User: The target is CmtR, a bacterial HTH-type transcriptional regulator: MAERTREQVDNRARHPRIAAPHVRSSDSTSDVPSEILARFLHALADPTRLRILEHLSRDGELHVSALVERLGQPQGRVSAHLSCLRTCGFVRVRQDGKFRYYALADHRIPALLALARELARPNAAAIASCIIATRHDPPEET
The starting design is a 65-residue minibinder: NLYKEEKKIEEEIKNENKKLDEVAYEEKKEKGGKSKELSKKQKEIHEKIDILEKELAIVMYLIDQ

In silico complex, binder last:
């Protein structure tokens, strides 16, 4: 899938004033809408999904049971995380009989994660506090 | 509640995986035309598992809210 990489300020043909009311993205990716990019990045906003990507980056293609063993979580939960990553384009699946094997969908994913870690590192303590505050939304009063 | 729904979907996935194991065992024992029927059943089970996994991912997201 040849999508976005070096998009710049120009926007190509994806103008919404002609198309349907929601986003379409089937050709050049230079102007992925922010809403779509946010959903793509949200797939990374879970420690288990990040660990899955790291294992696949380090070990290559893995069967679901190997990921279950590495993560120490129930197979259904691991498989649900993999479904999310697959839908957002971070992993691909190969079915062989009853087995499903997962691998990174794109060789650039490890570099993306490495860059994210480098950018986060100087602010790790502040991020830890912010993450706790963000996840601690006040419950609805009832 | 969401935790009860999470456990229910996890159990449904486990049960479908058991069916998948049974089809795979039958496929190893069978050759010829019955193998085509077993391969189709295997594909259908995988499709159901895919749906269940997506549903479970949604429930897990809601629990984390």
């Amino acid at each position: 899938m040849a999508e976005r990489t070096r998009e710049q300020v120009d926007n190509r043909a994806r103008h919404p004033r002609i198309a349907a009311p929601h986003v379409r993205s089937s050709d050049s990716t230079s102007d992925v809408p922010s809403e779509i990019l946010a959903r793509f990045l949200h797939a990374l906003a879970d420690p288990t999904r990040l660990r899955i990507l790291e294992h696949l980056s380090r070990d290559g293609e893995l069967h679901v049971s190997a990921l279950v063993e590495r993560l120490g979580q129930p197979q259904g939960r691991v498989s649900a995380h993999l479904s999310c990553l697959r839908t957002c384009g971070f992993v691909r699946v190969r079915q062989d009989g009853k087995f499903r094997y997962y691998a990174l969908a794109d060789h650039r994913i490890p570099a993306l994660l490495a860059l994210a870690r480098e950018l986060a590192r100087p602010n790790a303590a502040a991020i830890a506090s912010c993450i706790i505050a963000t996840r601690h939304d006040p419950p609805e009063e009832t | 509640n969401l935790y009860k729904e999470e456990k229910k979907i996890e159990e449904e996935i486990k049960n479908e995986n058991k069916k998948l194991d049974e089809v795979a065992y039958e496929e190893k024992k069978e050759k010829g035309g019955k193998s085509k029927e077993l391969s189709k059943k295997q594909k259908e089970i995988h499709e159901k598992i895919d749906i269940l996994e997506k549903e479970l991912a949604i429930v897990m997201y809601l629990i984390d809210q």
How does it sit on the target?

Reply: Helix 2 of the binder supplies most of the interface. Its H46 lies against the target's Q95, K98 and R100, its D50 and E53 pair with target arginines, and its L56, A57 and M60 gather around the target's A80. From helix 1, E6 and D21 reach the target's R77 and K98, respectively. All structures and binding effects described here are computed, not measured.

User: Taking that design as the incumbent, the best so far, what does L20W do?

Reply: The binder's L20 only grazes the target's K98. With tryptophan, predicted affinity is lower. W20 rests on the target's G97 and K98, but the binder's A24, Q42 and H46 lose contacts with that loop, so the ring probably crowds its neighbours.

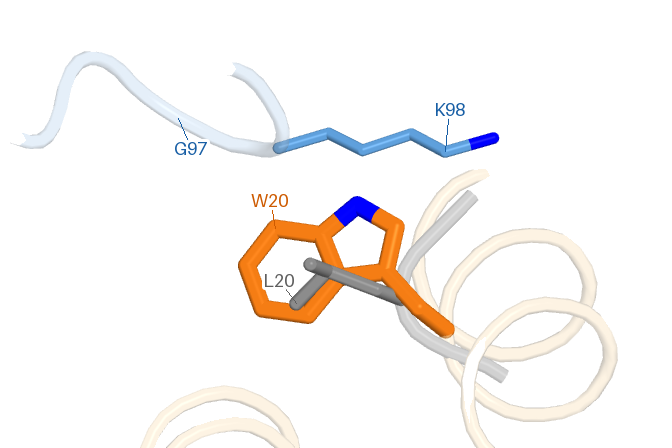
L20W is shown with the old side chain gray, the new one orange, and target residues G97 and K98 blue. The close-ups each come from a single predicted structure, whose polar contacts are dashed; the text counts only contacts that most of the models share.

User: What about E10K?

Reply: E10 brushes the target's R77. Computed binding goes down sharply, and the variant cannot be placed reliably. Repulsion between lysine and arginine is a likely cause.

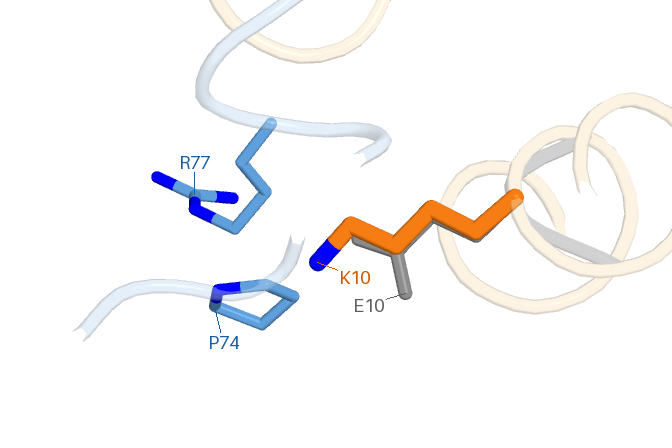
E10K is laid onto the earlier pose beside the target's P74 and R77.

User: And Y61N?

Reply: Y61 leans on the target's H42. The mutation is predicted to be harmless but no improvement, so the incumbent stays. N61 hydrogen-bonds to H42, perhaps making up for the lost packing.

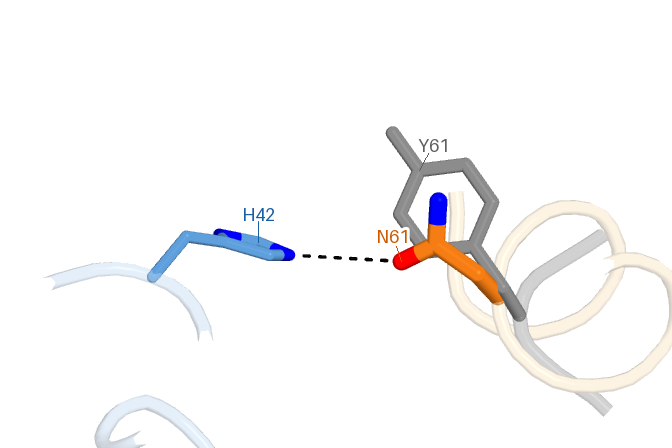
Y61N appears with the target's H42.

User: How does E6P fare?

Reply: E6 forms a salt bridge with the target's R77. This variant is expected to be a much weaker binder, with no dependable pose. Proline removes the charge and may also distort helix 1.

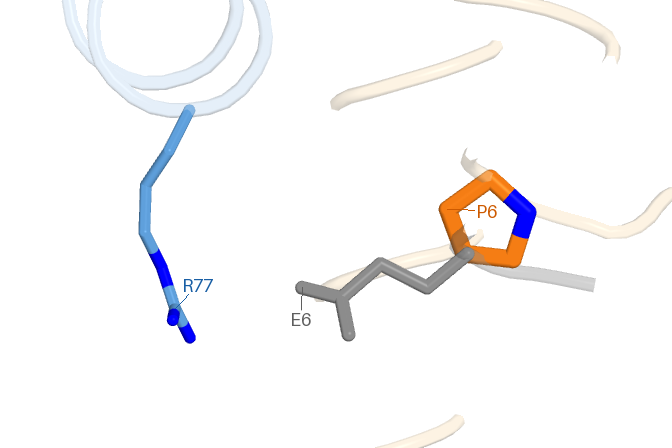
E6P is shown near the target's R77.

User: What happens with D21L?

Reply: D21 pairs with the target's K98. Predicted affinity is far lower, and the binder's placement becomes uncertain. Leucine cannot form a salt bridge, which suggests that the pairing matters.

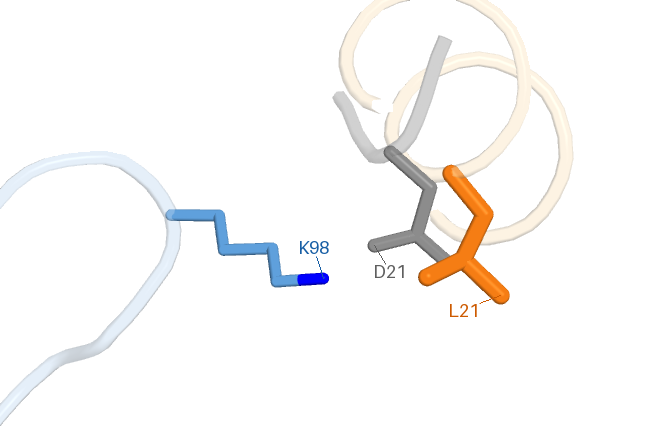
D21L is drawn with the target's K98.

User: And M60R?

Reply: M60 nestles among the target's R77, A80 and H81. The mutation is predicted to be very harmful. No convincing pose emerges, plausibly because a positive charge beside R77 replaces nonpolar packing.

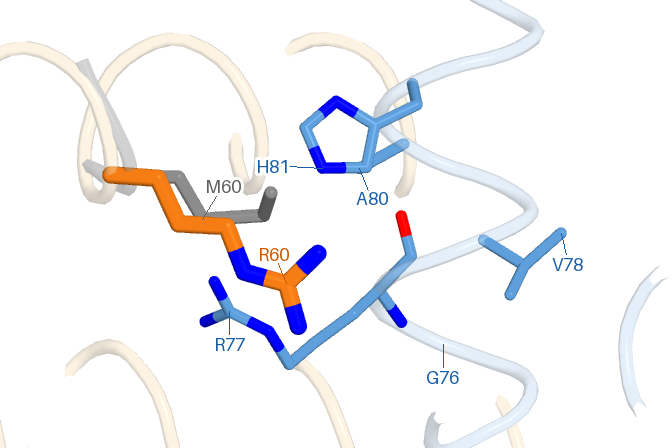
M60R is overlaid on the earlier pose near the target's R77, A80 and H81.

User: What does H46F do?

Reply: H46 lies against the target's Q95, K98 and R100, hydrogen-bonding to Q95 and the G97 backbone. Computed binding goes up, and this variant becomes the incumbent. F46 keeps the packing without the hydrogen bonds, so a nonpolar ring may better suit the hydrocarbon stems of those side chains.

Nearby changes may also contribute. The binder's K36 gains contacts with the target's D96 and G97, and its L38 with Q95. Meanwhile its A24, Q42 and D50 lose their hold on the target's K98, G97 and R86, respectively.

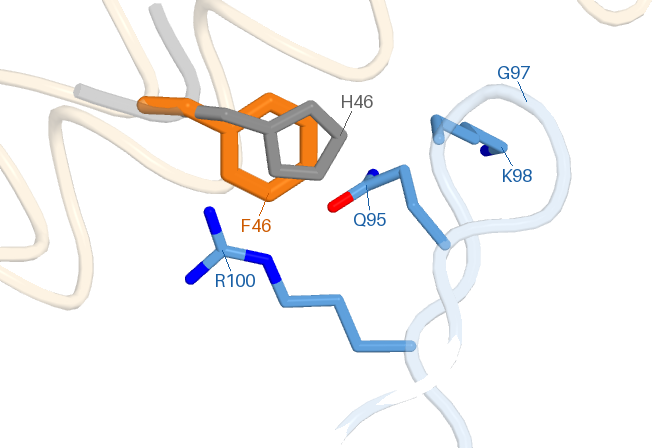
H46F is shown among the target's Q95, G97, K98 and R100.

User: With F46 in place, what about L20D?

Reply: L20 now rests against the target's K98. Predicted affinity is much lower. D20 forms a salt bridge with K98, as does the binder's E53 with the target's R100, but the new K36 and L38 contacts vanish. Like tryptophan, aspartate seems to disturb a fit around this loop that leucine allows.

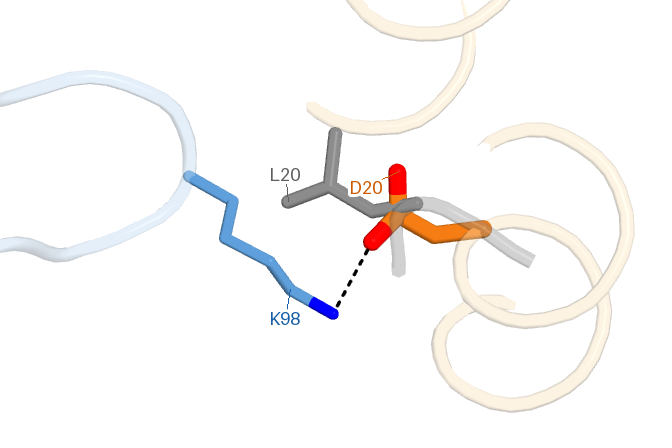
L20D appears beside the target's K98.

User: And I49L?

Reply: I49 has no lasting contact with the target. The mutation is predicted to be helpful and joins F46 in the incumbent. L49 has no lasting contact either, so the contacts do not explain the gain.

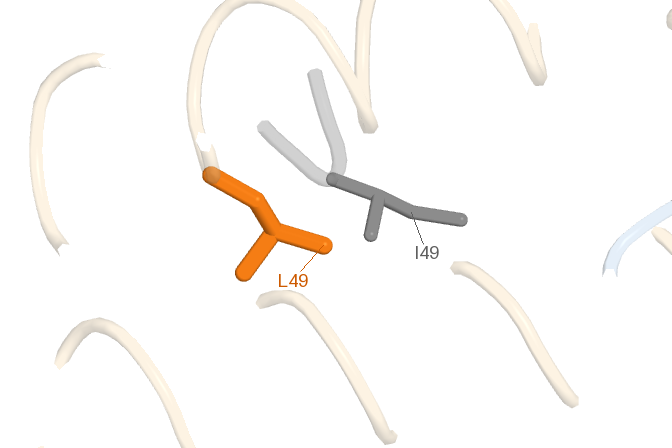
I49L is shown with no target residue close enough to draw.

User: How about E53H?

Reply: In the incumbent, E53 sits against the target's S79. Computed binding drops steeply, leaving no trustworthy pose. Histidine may fit poorly, and it gives up a negative charge near the target's R100.

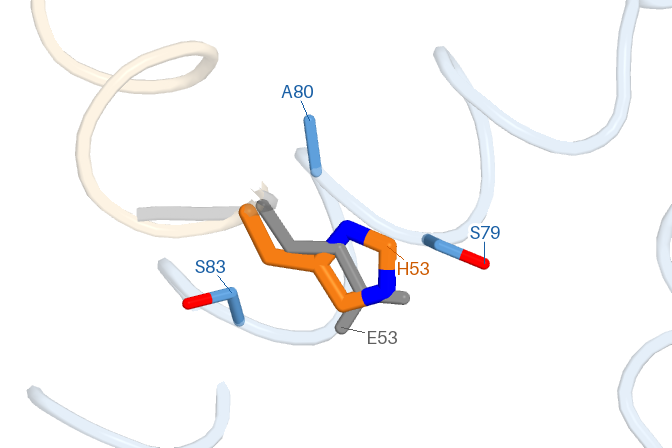
E53H is laid onto the earlier pose by the target's S79, A80 and S83.

User: What does K4A change?

Reply: K4 does not consistently touch the target. Predicted affinity is essentially unchanged, and the incumbent keeps lysine. A4 likewise stays out of the interface, which probably accounts for that.

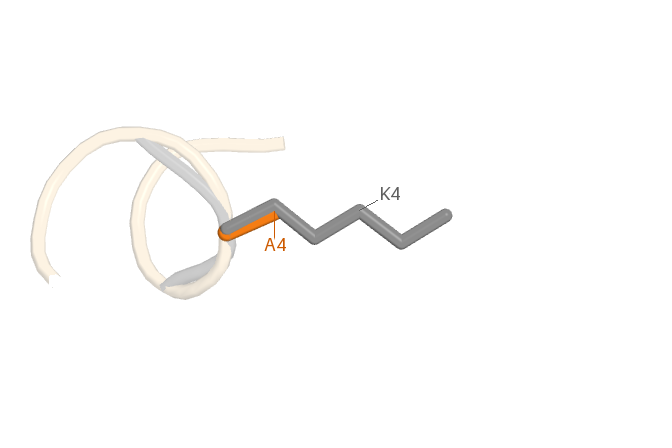
K4A is shown with the old binder laid onto the new pose and no target residue nearby.

User: And D64Y?

Reply: D64 lies close to the target's D46, another negative charge. The variant is expected to be a weaker binder. Y64 meets the target's R135, and the binder's E53 pairs with the target's R100. These changes look favorable, leaving the decline unexplained.

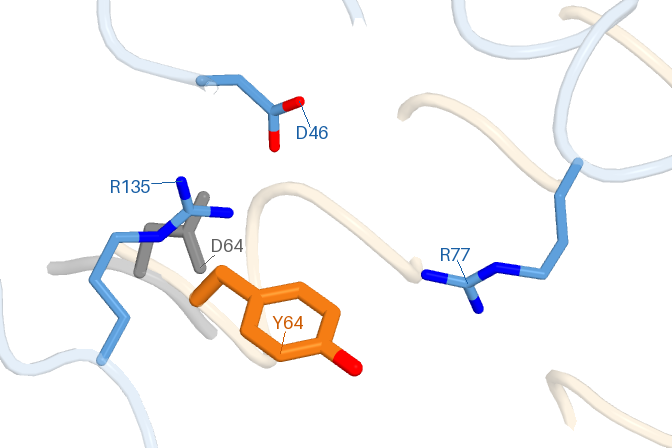
D64Y is drawn with the target's D46, R77 and R135.

User: What about L56I?

Reply: L56 presses on the target's A80. Computed binding goes down a long way. I56 still reaches A80, and the binder's E53 gains its bridge to R100, but the pose shifts. Branching next to the backbone may keep the helix from seating as before.

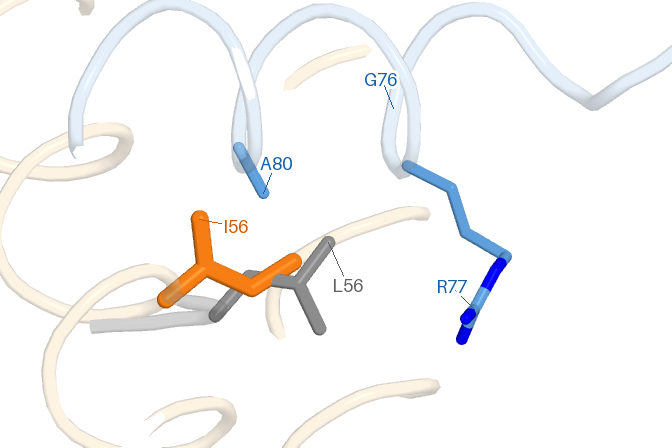
L56I appears with the target's G76, R77 and A80.

User: How does K36R fare?

Reply: K36 has a salt bridge to the target's D96 and a backbone-to-backbone hydrogen bond with its G97. Computed binding holds about level, so the incumbent stands. R36 preserves both interactions, suggesting that either positive side chain serves.

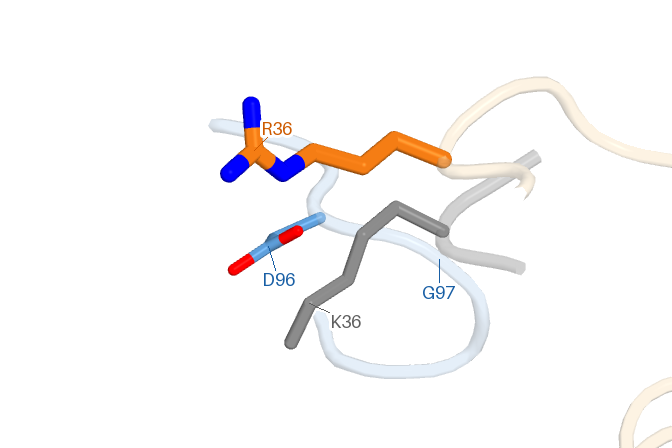
K36R is shown beside the target's D96 and G97.

User: And E10R?

Reply: E10 now lies along the target's R77 and forms a salt bridge with it. The mutation is predicted to be severely harmful, with no reliable placement. As with lysine, a positive charge here probably repels R77.

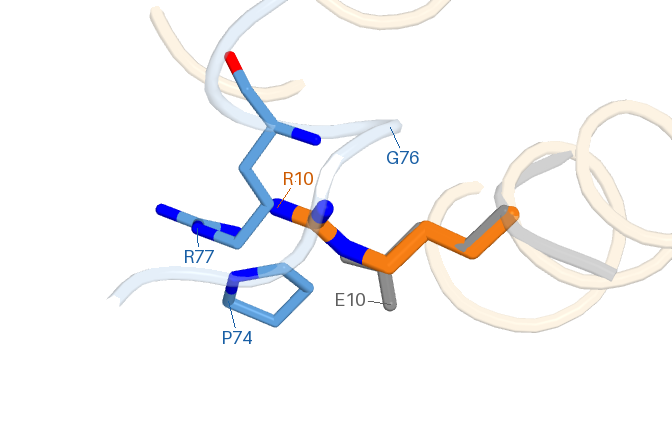
E10R is overlaid on the earlier pose near the target's P74, G76 and R77.

User: What happens with Q42M?

Reply: Q42 at this point just skims the target's K98. Predicted affinity is higher, and the incumbent takes on M42. Methionine settles against the target's G97, where a flexible nonpolar chain may cover the exposed backbone well. The binder's D50 and E53 regain bridges to the target's R86 and R100, while its L38 leaves Q95 and G97, so the benefit may be partly indirect.

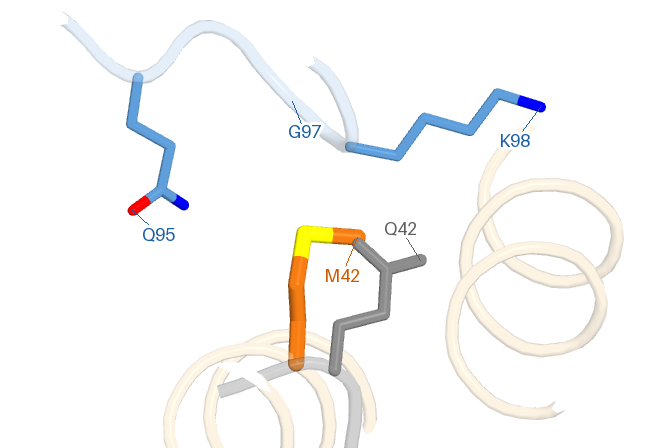
Q42M is drawn with the target's Q95, G97 and K98.

User: And L56A?

Reply: L56 covers the target's G76 and A80. This variant is expected to be a far weaker binder. A56 scarcely reaches A80. Together with L56I, this suggests that the site needs both leucine's size and its shape.

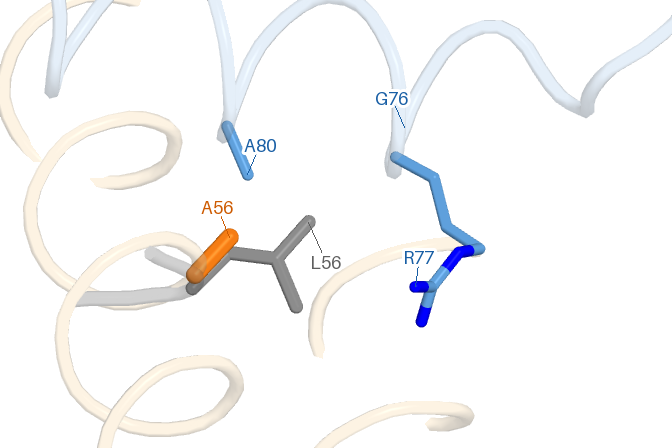
L56A appears near the target's G76, R77 and A80.

User: Which design is best overall?

Reply: The one carrying H46F, I49L and Q42M: NLYKEEKKIEEEIKNENKKLDEVAYEEKKEKGGKSKELSKKMKEIFEKLDILEKELAIVMYLIDQ
Its predicted affinity is far higher than the starting design's, and its interface is modelled with confidence.

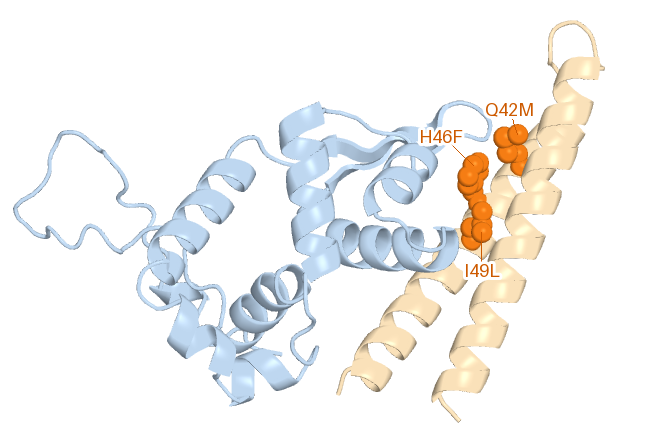
The final complex shows the target in pale blue, the binder in pale orange and the changed side chains as orange spheres.

User: What does this target want from a binder?

Reply: The predictions favor acidic residues facing the target's basic ones: E6 and E10 at R77, D21 at K98, and D50 and E53 around R86 and R100, though D50 itself is untested. They also favor well-fitted nonpolar packing. The binder's L56 and M60 cover the target helix around A80, while its L20, M42 and F46 meet the stretch from Q95 to R100. Leucine is preferred to isoleucine at binder position 49, for unclear reasons, and K4A, K36R and Y61N are tolerated.

The predictions argue against positive charge at binder positions 10 and 60, proline at 6, leucine at 21, histidine at 53 and tyrosine at 64. They also favor keeping leucine at 20 and 56, avoiding tryptophan or aspartate at the former and isoleucine or alanine at the latter.